# Fitting an antibody to a Bacteroidota helix-turn-helix protein

A glutamate near the end of one helix lends a negative charge to a site otherwise rich in leucines and loop backbone. It belongs to our target, a helix-turn-helix domain-containing protein from Bacteroidota, possibly shown here as just one domain. The binder is an antibody Fv.

Target sequence: MSNKPIKINKLRQIIRLYCQGIGTKAINGMVGTSRTTIKKYLRIWHELGISHEAFNAKSDCELSVLFNTPAAKTVNSPRMQELEVLLPDY

Starting design: VH: EVQLVESGGGLVQPDGSLRLSCAVSGYSIDGRFKVNWIRQTPGKGLEWVASVVLDILKDYNPSVKGRITISRDGSKNTFYLQMNSLRAEDTAVYYCAKDQDGPGTRALGVWGQGTLVTVSS VL: DIQLTQSPSSLSASVGDRVTITCRASKSLFEYLDDVLNWYQQKPGRAPKLLIYAASNLQSGVPSRFSGSGSGTDFTLTISSLQPEDFATYYCQQHYDGLITFGQGTKVEIK

Folding the sequences together gives this model.
Amino acid sequence: MSNKPIKINKLRQIIRLYCQGIGTKAINGMVGTSRTTIKKYLRIWHELGISHEAFNAKSDCELSVLFNTPAAKTVNSPRMQELEVLLPDY
Amino acid sequence: EVQLVESGGGLVQPDGSLRLSCAVSGYSIDGRFKVNWIRQTPGKGLEWVASVVLDILKDYNPSVKGRITISRDGSKNTFYLQMNSLRAEDTAVYYCAKDQDGPGTRALGVWGQGTLVTVSS
Amino acid sequence: DIQLTQSPSSLSASVGDRVTITCRASKSLFEYLDDVLNWYQQKPGRAPKLLIYAASNLQSGVPSRFSGSGSGTDFTLTISSLQPEDFATYYCQQHYDGLITFGQGTKVEIK
Repeated sequence: MSNKPIKINKLRQIIRLYCQGIGTKAINGMVGTSRTTIKKYLRIWHELGISHEAFNAKSDCELSVLFNTPAAKTVNSPRMQELEVLLPDY
Repeated sequence: EVQLVESGGGLVQPDGSLRLSCAVSGYSIDGRFKVNWIRQTPGKGLEWVASVVLDILKDYNPSVKGRITISRDGSKNTFYLQMNSLRAEDTAVYYCAKDQDGPGTRALGVWGQGTLVTVSS
Repeated sequence: DIQLTQSPSSLSASVGDRVTITCRASKSLFEYLDDVLNWYQQKPGRAPKLLIYAASNLQSGVPSRFSGSGSGTDFTLTISSLQPEDFATYYCQQHYDGLITFGQGTKVEIK
């Protein structure tokens, strides 16, 4: 998964164009951001359920934190618990 | 797996203040985690109060704006709802609820048990 | 400001009956890919439980006798064969443009 920070000027451009009804292929050509990256931003935006008013009112710093923070994850991973059981040499 | 537990409700005088808690287990709130506060009055049904992500994106029902603020404590994995200038119409059971995970849906899939706030003299 | 109106406000039914509840929105709830309308069941003293999301999708763990239909402004929750545990109040809820409102509820009582 990509850990690169989202460029907020690009994010704002992508959301504005998308809300105007412009498809991801056209946005890619207009903004120069890959379609994969555009779809990632749009997925996060849809998951947040942000109103247009709330999104537009946030600072670049606030949006950067909001869109660059990973989704919540489990506190006690079943995978880590399975590994602890399997570590004994059998 | 995700569980939400509200607390901090009780009897409060008009114009008083109260802080409600929504303790989260099963997930870390240091990640992107959306919490919604929903209240229910006897006979009036369900009303959205506020939503928050990372203590950053905060949306409030206009009926409570200016009187309610949201915060969180990552070390306790808990969200807080600070309620000020309380009125009789704020009497309700307060729930916290989490959005469903997944693309294209924001239904409220996980709810706490609720905490009762009573505003009376 | 989107208002949701449920019909009927209450109904009496017998076990085995087919029950239909409607929810009418004051504007279209279609947003991007989905109609953003959900259905919840609530029993006295308990929190609401999600039944249907995005108009017609059955939530995991919900019996298949529950179904949702409709689009735009008119939505329906159907219980194909009412069971004793289905006597409850049902709410529709929308989240168009990130704003949340609920219908006034429909109480389903035993006849």

All structures and effects on binding here are a model's predictions, and none has been measured.

Numbering runs sequentially along each chain. Antibody residues carry VH or VL, and unprefixed residues belong to the target. Our glutamate is Glu47, which starts out in a salt bridge with VH Arg32. Each mutant is built on and compared with the reference, the best design so far.

## 1. VH Arg32Tyr/Leu54Phe

Problem: What happens when both positions become aromatic?

Solution: Predicted affinity falls sharply, and no reliable pose emerges. Besides pairing with Glu47, VH Arg32 in CDR-H1 lies against Ile44, Leu48, Pro70 and Ala71 and hydrogen-bonds to the backbone of Thr69, Pro70 and Ala72. Tyrosine cannot supply its charge, a plausible cause of the loss. However, VH Leu54 in CDR-H2, which rests on Thr69, changes too.

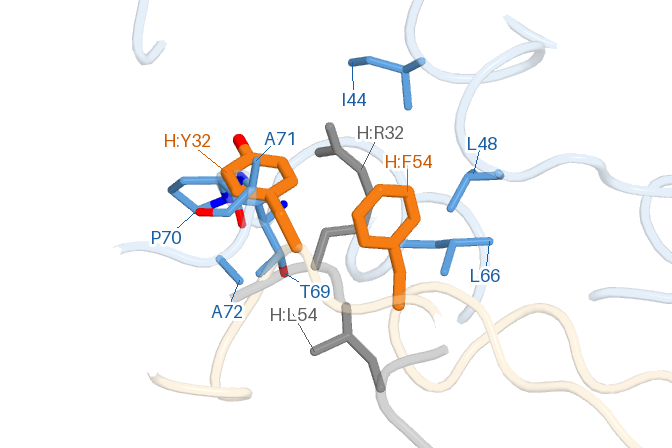
VH Arg32Tyr/Leu54Phe overlaid on the reference pose near Leu48 and Thr69 to Ala72, with old side chains gray, new ones orange and target residues blue. Throughout, dashed lines are the polar contacts of just the one model drawn; a bond that most other predictions lack is treated as absent in the text.

## 2. VH Arg32Pro, VL Asp97Pro

Problem: How does the interface respond to a proline in each chain?

Solution: The predicted loss is large, with no dependable placement on the target. Proline lacks both the charge of VH Arg32 and a backbone NH to donate. It also replaces VL Asp97 in CDR-L3, which touches Ser51 and hydrogen-bonds to the His52 backbone. Either substitution could be responsible.

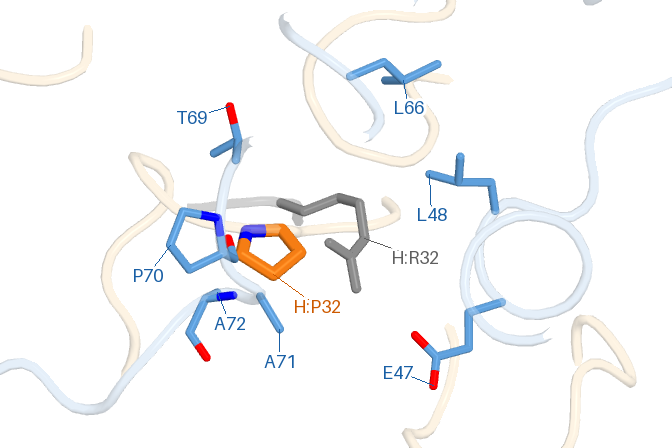
VH Arg32Pro overlaid on the reference pose near Glu47, Leu48 and Thr69 to Ala72.

## 3. VH Tyr27Leu, VL Asp34Val/His95Phe

Problem: What do three more hydrophobic side chains do?

Solution: The modelled interface improves. VH Leu27 in CDR-H1 keeps the tyrosine's contacts with Ala72 and Lys73 but gives up Thr74. VL Phe95 in CDR-L3 settles against Gly49, where the histidine had no stable contact, while VL position 34 stays clear of the target. Elsewhere, VH Leu57 reaches Leu48 and VH Pro103 reaches Arg43.

Glycine leaves its backbone exposed for a ring to cover, so VL Phe95 may help, though its effect is not isolated. This mutant becomes the reference.

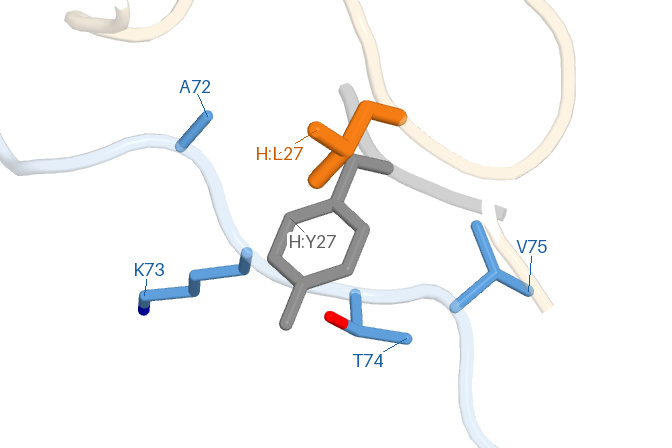
VH Tyr27Leu beside Ala72, Lys73, Thr74 and Val75.

## 4. VH Lys34His, VL Leu33His

Problem: What comes of placing histidine in both CDR-H1 and CDR-L1?

Solution: Predicted affinity increases. In the reference, VH Lys34 hydrogen-bonds to the Gly49 backbone. VH His34 bonds to the Leu48 backbone instead and also leans on that leucine, so its ring may be serving as both polar partner and packing surface. VL His33 only grazes Val85 and Leu86, where the leucine had no lasting contact.

The pose moves as well. VH Val2 meets Thr74, VH Pro103 trades Arg43 for Leu83, and VL Val34 finds Leu86, while VH Leu54 leaves Leu66 and VL Asp97 leaves Ser51. The benefit may be spread across this rearrangement. Both histidines carry forward.

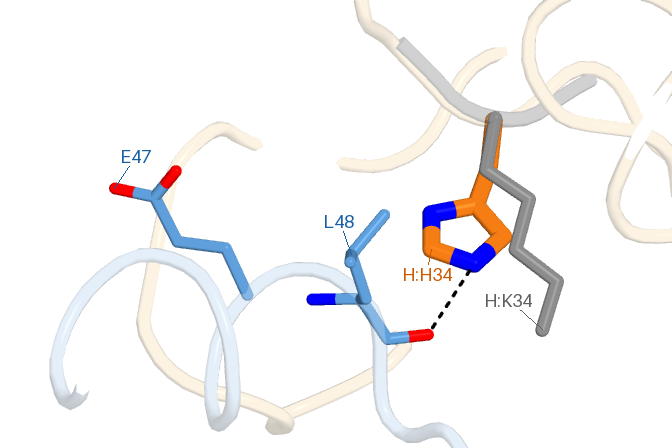
VH Lys34His near Glu47 and Leu48, with the old binder overlaid on the new pose.

## 5. VH Arg32Tyr, VL Tyr32Asp

Problem: What if VH gains a tyrosine while VL gives one up?

Solution: Predicted affinity drops steeply, and the pose becomes uncertain. Glu47 again loses its arginine partner. Meanwhile, VL Tyr32 in CDR-L1, which lies against Tyr18 and His46, becomes a short, charged residue that seems ill suited to covering those rings.

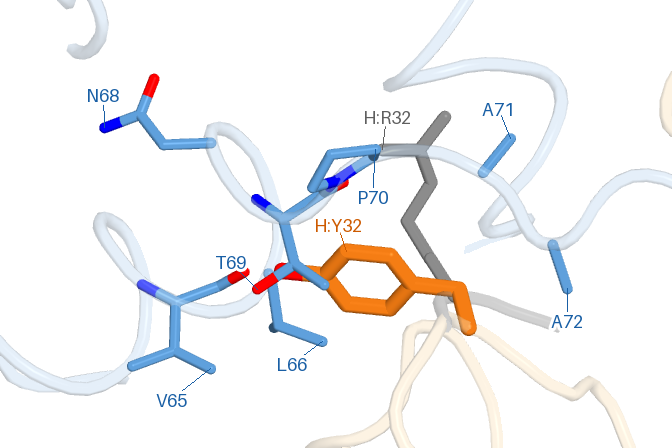
VH Arg32Tyr overlaid on the reference pose near Leu66 and Thr69 to Ala72.

## 6. VH Pro103Leu, VL Leu58Gln

Problem: How do a leucine in CDR-H3 and a glutamine in CDR-L2 fare?

Solution: The modelled interface deteriorates. VH Pro103 sits on Leu83 and Leu86, whereas its replacement lies against Arg43 and Glu47. VL Gln58 loses the backbone hydrogen bond that the leucine made to Arg79, and VL Val34 parts from Leu86. Exchanging hydrophobic partners for charged ones probably suits leucine poorly.

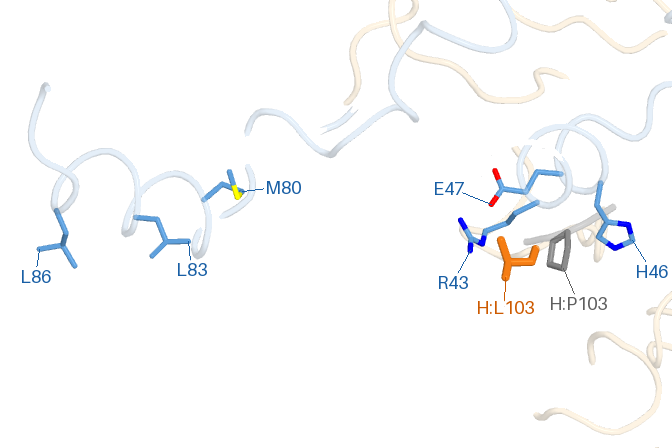
VH Pro103Leu among Arg43, Glu47, Leu83 and Leu86.

## 7. VH Arg32Leu/Pro103Tyr

Problem: What follows from leucine in CDR-H1 and tyrosine in CDR-H3?

Solution: A large predicted loss follows, without a trustworthy pose. Leucine could in principle mimic the arginine's packing on Ile44 and Leu48, but it offers Glu47 no charge. Tyrosine also removes the compact proline that rests on Leu83 and Leu86, so the cause remains ambiguous.

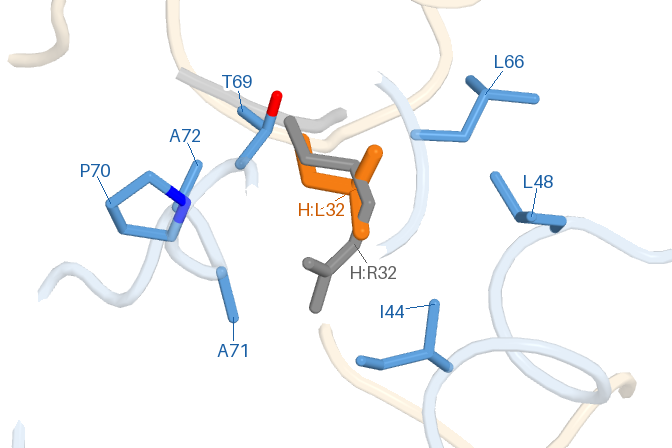
VH Arg32Leu with Ile44, Leu48 and Thr69 to Ala72.

## 8. VH His34Asn/Gly104Arg

Problem: What is the effect of shrinking one side chain and adding another?

Solution: Predicted affinity is essentially unchanged. VH Asn34 merely brushes Glu47 and Leu48, giving up the histidine's hydrogen bond and packing. In CDR-H3, VH Arg104 packs against His46, replacing the glycine's backbone hydrogen bond to that residue. The changes may offset each other, or both may matter little. The reference stays.

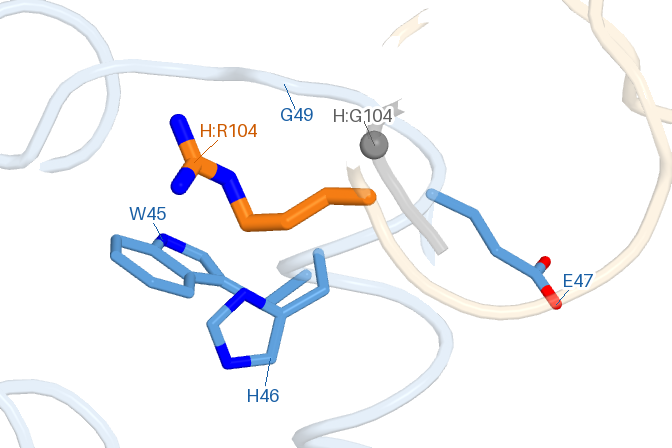
VH Gly104Arg near Trp45, His46, Glu47 and Gly49.

## 9. VH Gly31Asp/Ile56Phe, VL Tyr53Arg

Problem: How are two new charges and a phenylalanine received?

Solution: Predicted affinity decreases greatly, and the model cannot settle on a pose. VH Gly31 skims Thr69, Pro70 and Ala72, where an aspartate might crowd the loop. VH Ile56 in CDR-H2 fits against Glu62, Val65 and Leu66, a surface that may not accept a broad ring. VL Tyr53, in the framework, rests on Arg79, which another arginine could repel.

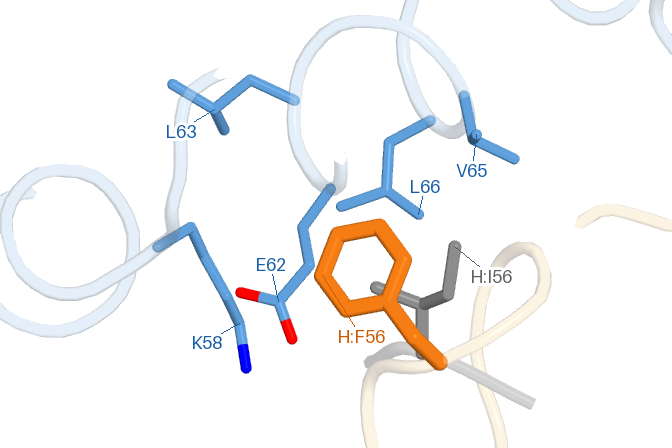
VH Ile56Phe overlaid on the reference pose near Lys58, Glu62, Val65 and Leu66.

## 10. VH Leu57Phe/Asp101Gly, VL His95 position as Phe95Asp

Problem: What happens when VH gains a ring and loses an aspartate, while VL does the reverse?

Solution: The modelled interface deteriorates badly. VH Leu57 nestles among Leu48, Ile50 and Leu66, but phenylalanine keeps only Ile50 and turns to Ala54 and Lys58. VH Gly101 cannot make the aspartate's hydrogen bond to Thr74, and VL Asp95 loses touch with Gly49. The pose shifts, carrying VL Tyr32 from Tyr18 and His46 to Cys19. New contacts at the edge apparently cannot replace the central hydrophobic packing.

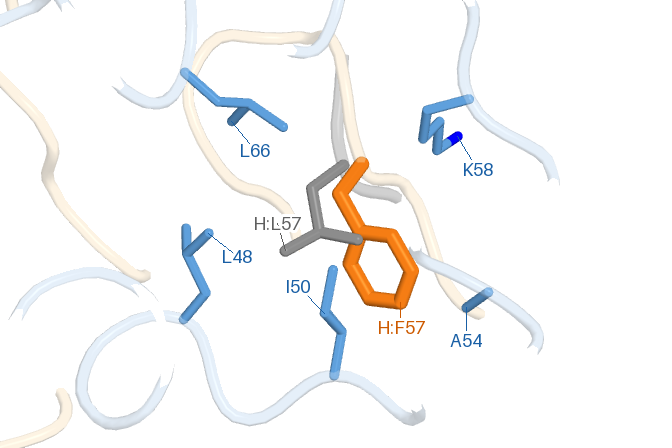
VH Leu57Phe among Leu48, Ile50, Ala54, Lys58 and Leu66.

## 11. VH Val53Ile, VL Phe95His

Problem: What do a slightly longer CDR-H2 side chain and a restored histidine do?

Solution: Predicted affinity falls a long way. VH Val53 bridges Leu48 and Leu66, while isoleucine touches only Leu48. VL His95 still contacts Gly49, and VL Asp97 gains hydrogen bonds to Ser51. However, VH Arg32 loses Leu48, VH Asp101 loses Thr74, and VH Pro103 loses Leu83. The extra carbon may disturb a snug fit, though the more polar histidine could also contribute.

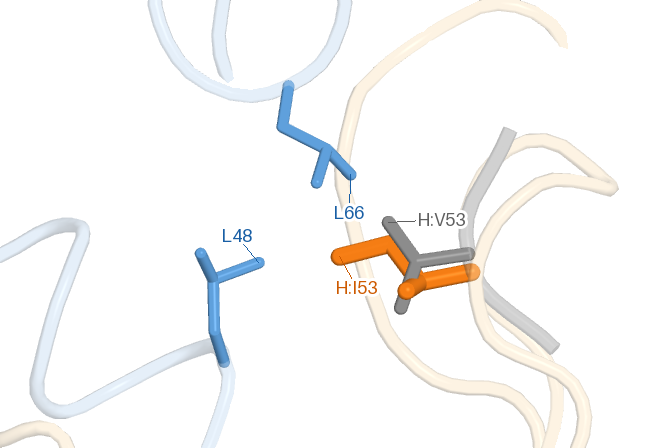
VH Val53Ile beside Leu48 and Leu66.

## 12. VH Ile56Met, VL Tyr32Phe

Problem: How does a pair of conservative substitutions fare?

Solution: The result is a heavy predicted loss. VH Met56 retains Glu62, Val65 and Leu66 but lacks the isoleucine's backbone hydrogen bond to Lys58. VL Phe32 keeps Tyr18 and His46 and adds Trp45. These local changes hardly explain so large an effect. The accompanying shift in pose may matter more, since contacts with Thr74 and Leu83 disappear.

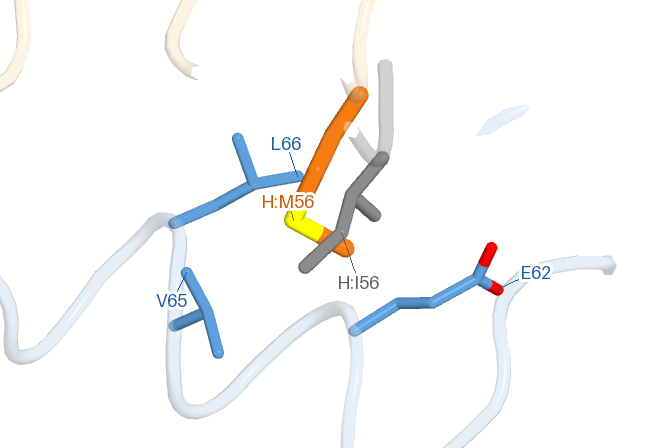
VH Ile56Met against Glu62, Val65 and Leu66.

## 13. VH Arg32Gln/Asp101Ile

Problem: What results from making two charged residues neutral?

Solution: Predicted affinity decreases drastically, leaving no credible pose. Glutamine can donate hydrogen bonds but cannot form a salt bridge with Glu47, and isoleucine cannot reproduce the bond from VH Asp101 to Thr74. Tyrosine, proline, leucine and glutamine at VH position 32 all accompany the same collapse. That strongly implicates the arginine, although it is never changed alone.

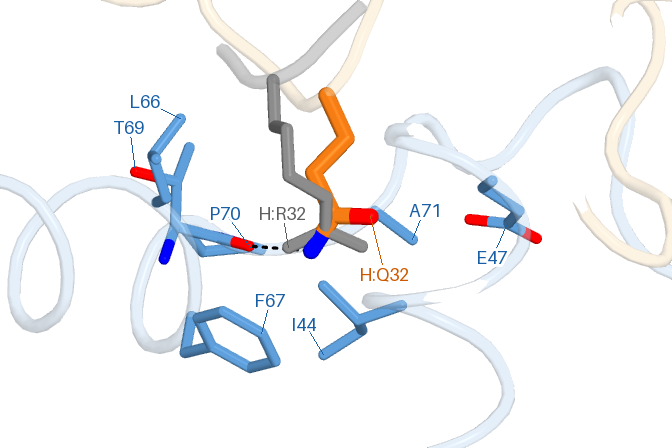
VH Arg32Gln near Ile44, Glu47 and Thr69 to Ala71.

## 14. VH Val35Leu, VL Glu31His

Problem: What do a larger aliphatic residue in CDR-H1 and a histidine in CDR-L1 bring?

Solution: They bring a predicted gain. Neither position has a stable target contact before or after, so the contacts do not explain it. Better support for the loops or the removal of a negative charge might play a part. This mutant becomes the reference.

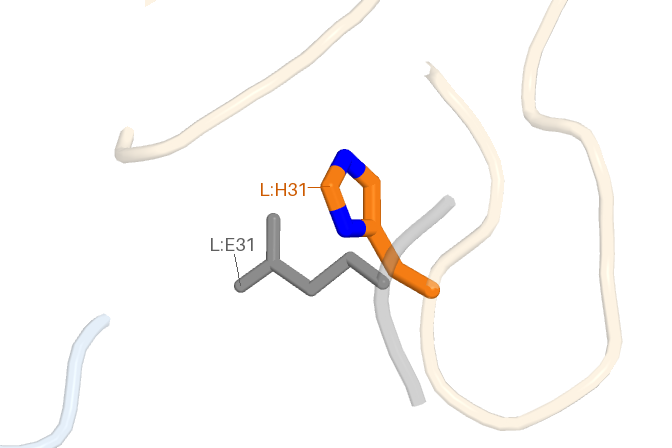
VL Glu31His, with no target residue close enough to be drawn.

## 15. VH Gly31Asp/Leu54Gly

Problem: What if a glycine is removed from CDR-H1 and another placed in CDR-H2?

Solution: Predicted affinity plunges, and no convincing pose remains. Glycine strips away the side chain with which VH Leu54 covers Val65, Leu66 and Thr69. Aspartate again replaces VH Gly31 beside Pro70 and Ala72. Both mutants containing it fare similarly, suggesting limited room there, though each carries other substitutions.

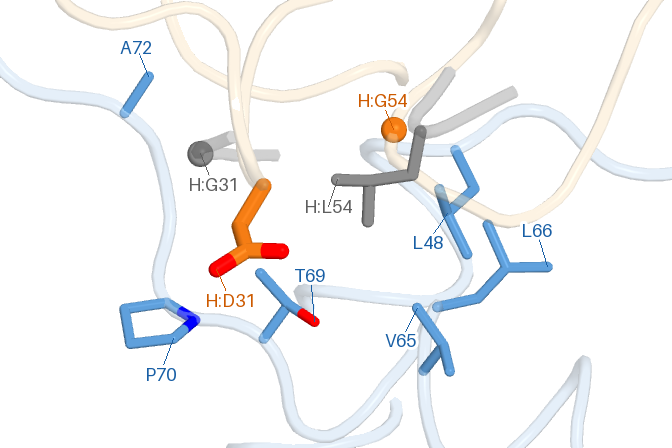
VH Gly31Asp/Leu54Gly overlaid on the reference pose near Val65, Leu66, Thr69, Pro70 and Ala72.

## What this target wants

The best design is mutant 14, which carries VH Tyr27Leu/Lys34His/Val35Leu and VL Glu31His/Leu33His/Asp34Val/His95Phe. Its interface is modelled with confidence, and the predictions place it far ahead of the start.

Final design: VH: EVQLVESGGGLVQPDGSLRLSCAVSGLSIDGRFHLNWIRQTPGKGLEWVASVVLDILKDYNPSVKGRITISRDGSKNTFYLQMNSLRAEDTAVYYCAKDQDGPGTRALGVWGQGTLVTVSS VL: DIQLTQSPSSLSASVGDRVTITCRASKSLFHYHVDVLNWYQQKPGRAPKLLIYAASNLQSGVPSRFSGSGSGTDFTLTISSLQPEDFATYYCQQFYDGLITFGQGTKVEIK

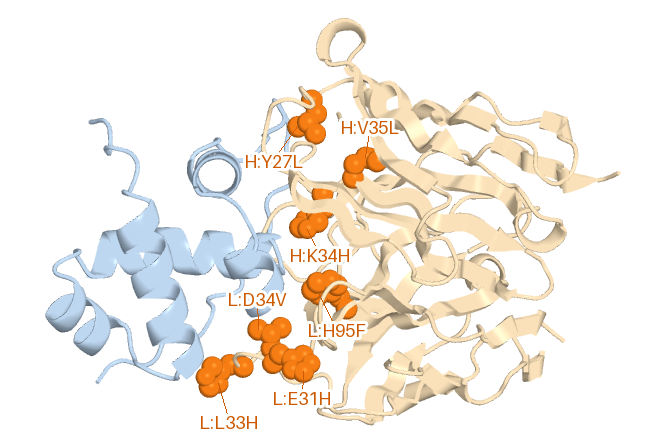
The whole final complex, with the target pale blue, the binder pale orange and side chains that differ from the start as orange spheres.

Above all, the predictions favor arginine at VH 32, pairing with Glu47 and gripping the loop from Thr69 to Ala72, with glycine beside it at VH 31. They also favor closely fitted aliphatic residues in CDR-H2: VH Val53, Leu54, Ile56 and Leu57 together cover Leu48, Ile50, Val65 and Leu66.

Around this core, the favored design places VH Leu27 on Ala72 and Lys73, VH Pro103 on Leu83, VL Tyr32 on Tyr18 and His46, and VL Phe95 on Gly49. VH His34 engages Leu48, though a mutant with asparagine there does about as well.

The changes to avoid, on these predictions, are removing the arginine's charge, crowding the loop beside it, reshaping the CDR-H2 side chains, and replacing the VL rings with aspartate. Because every mutant combines substitutions, each of these preferences is an inference.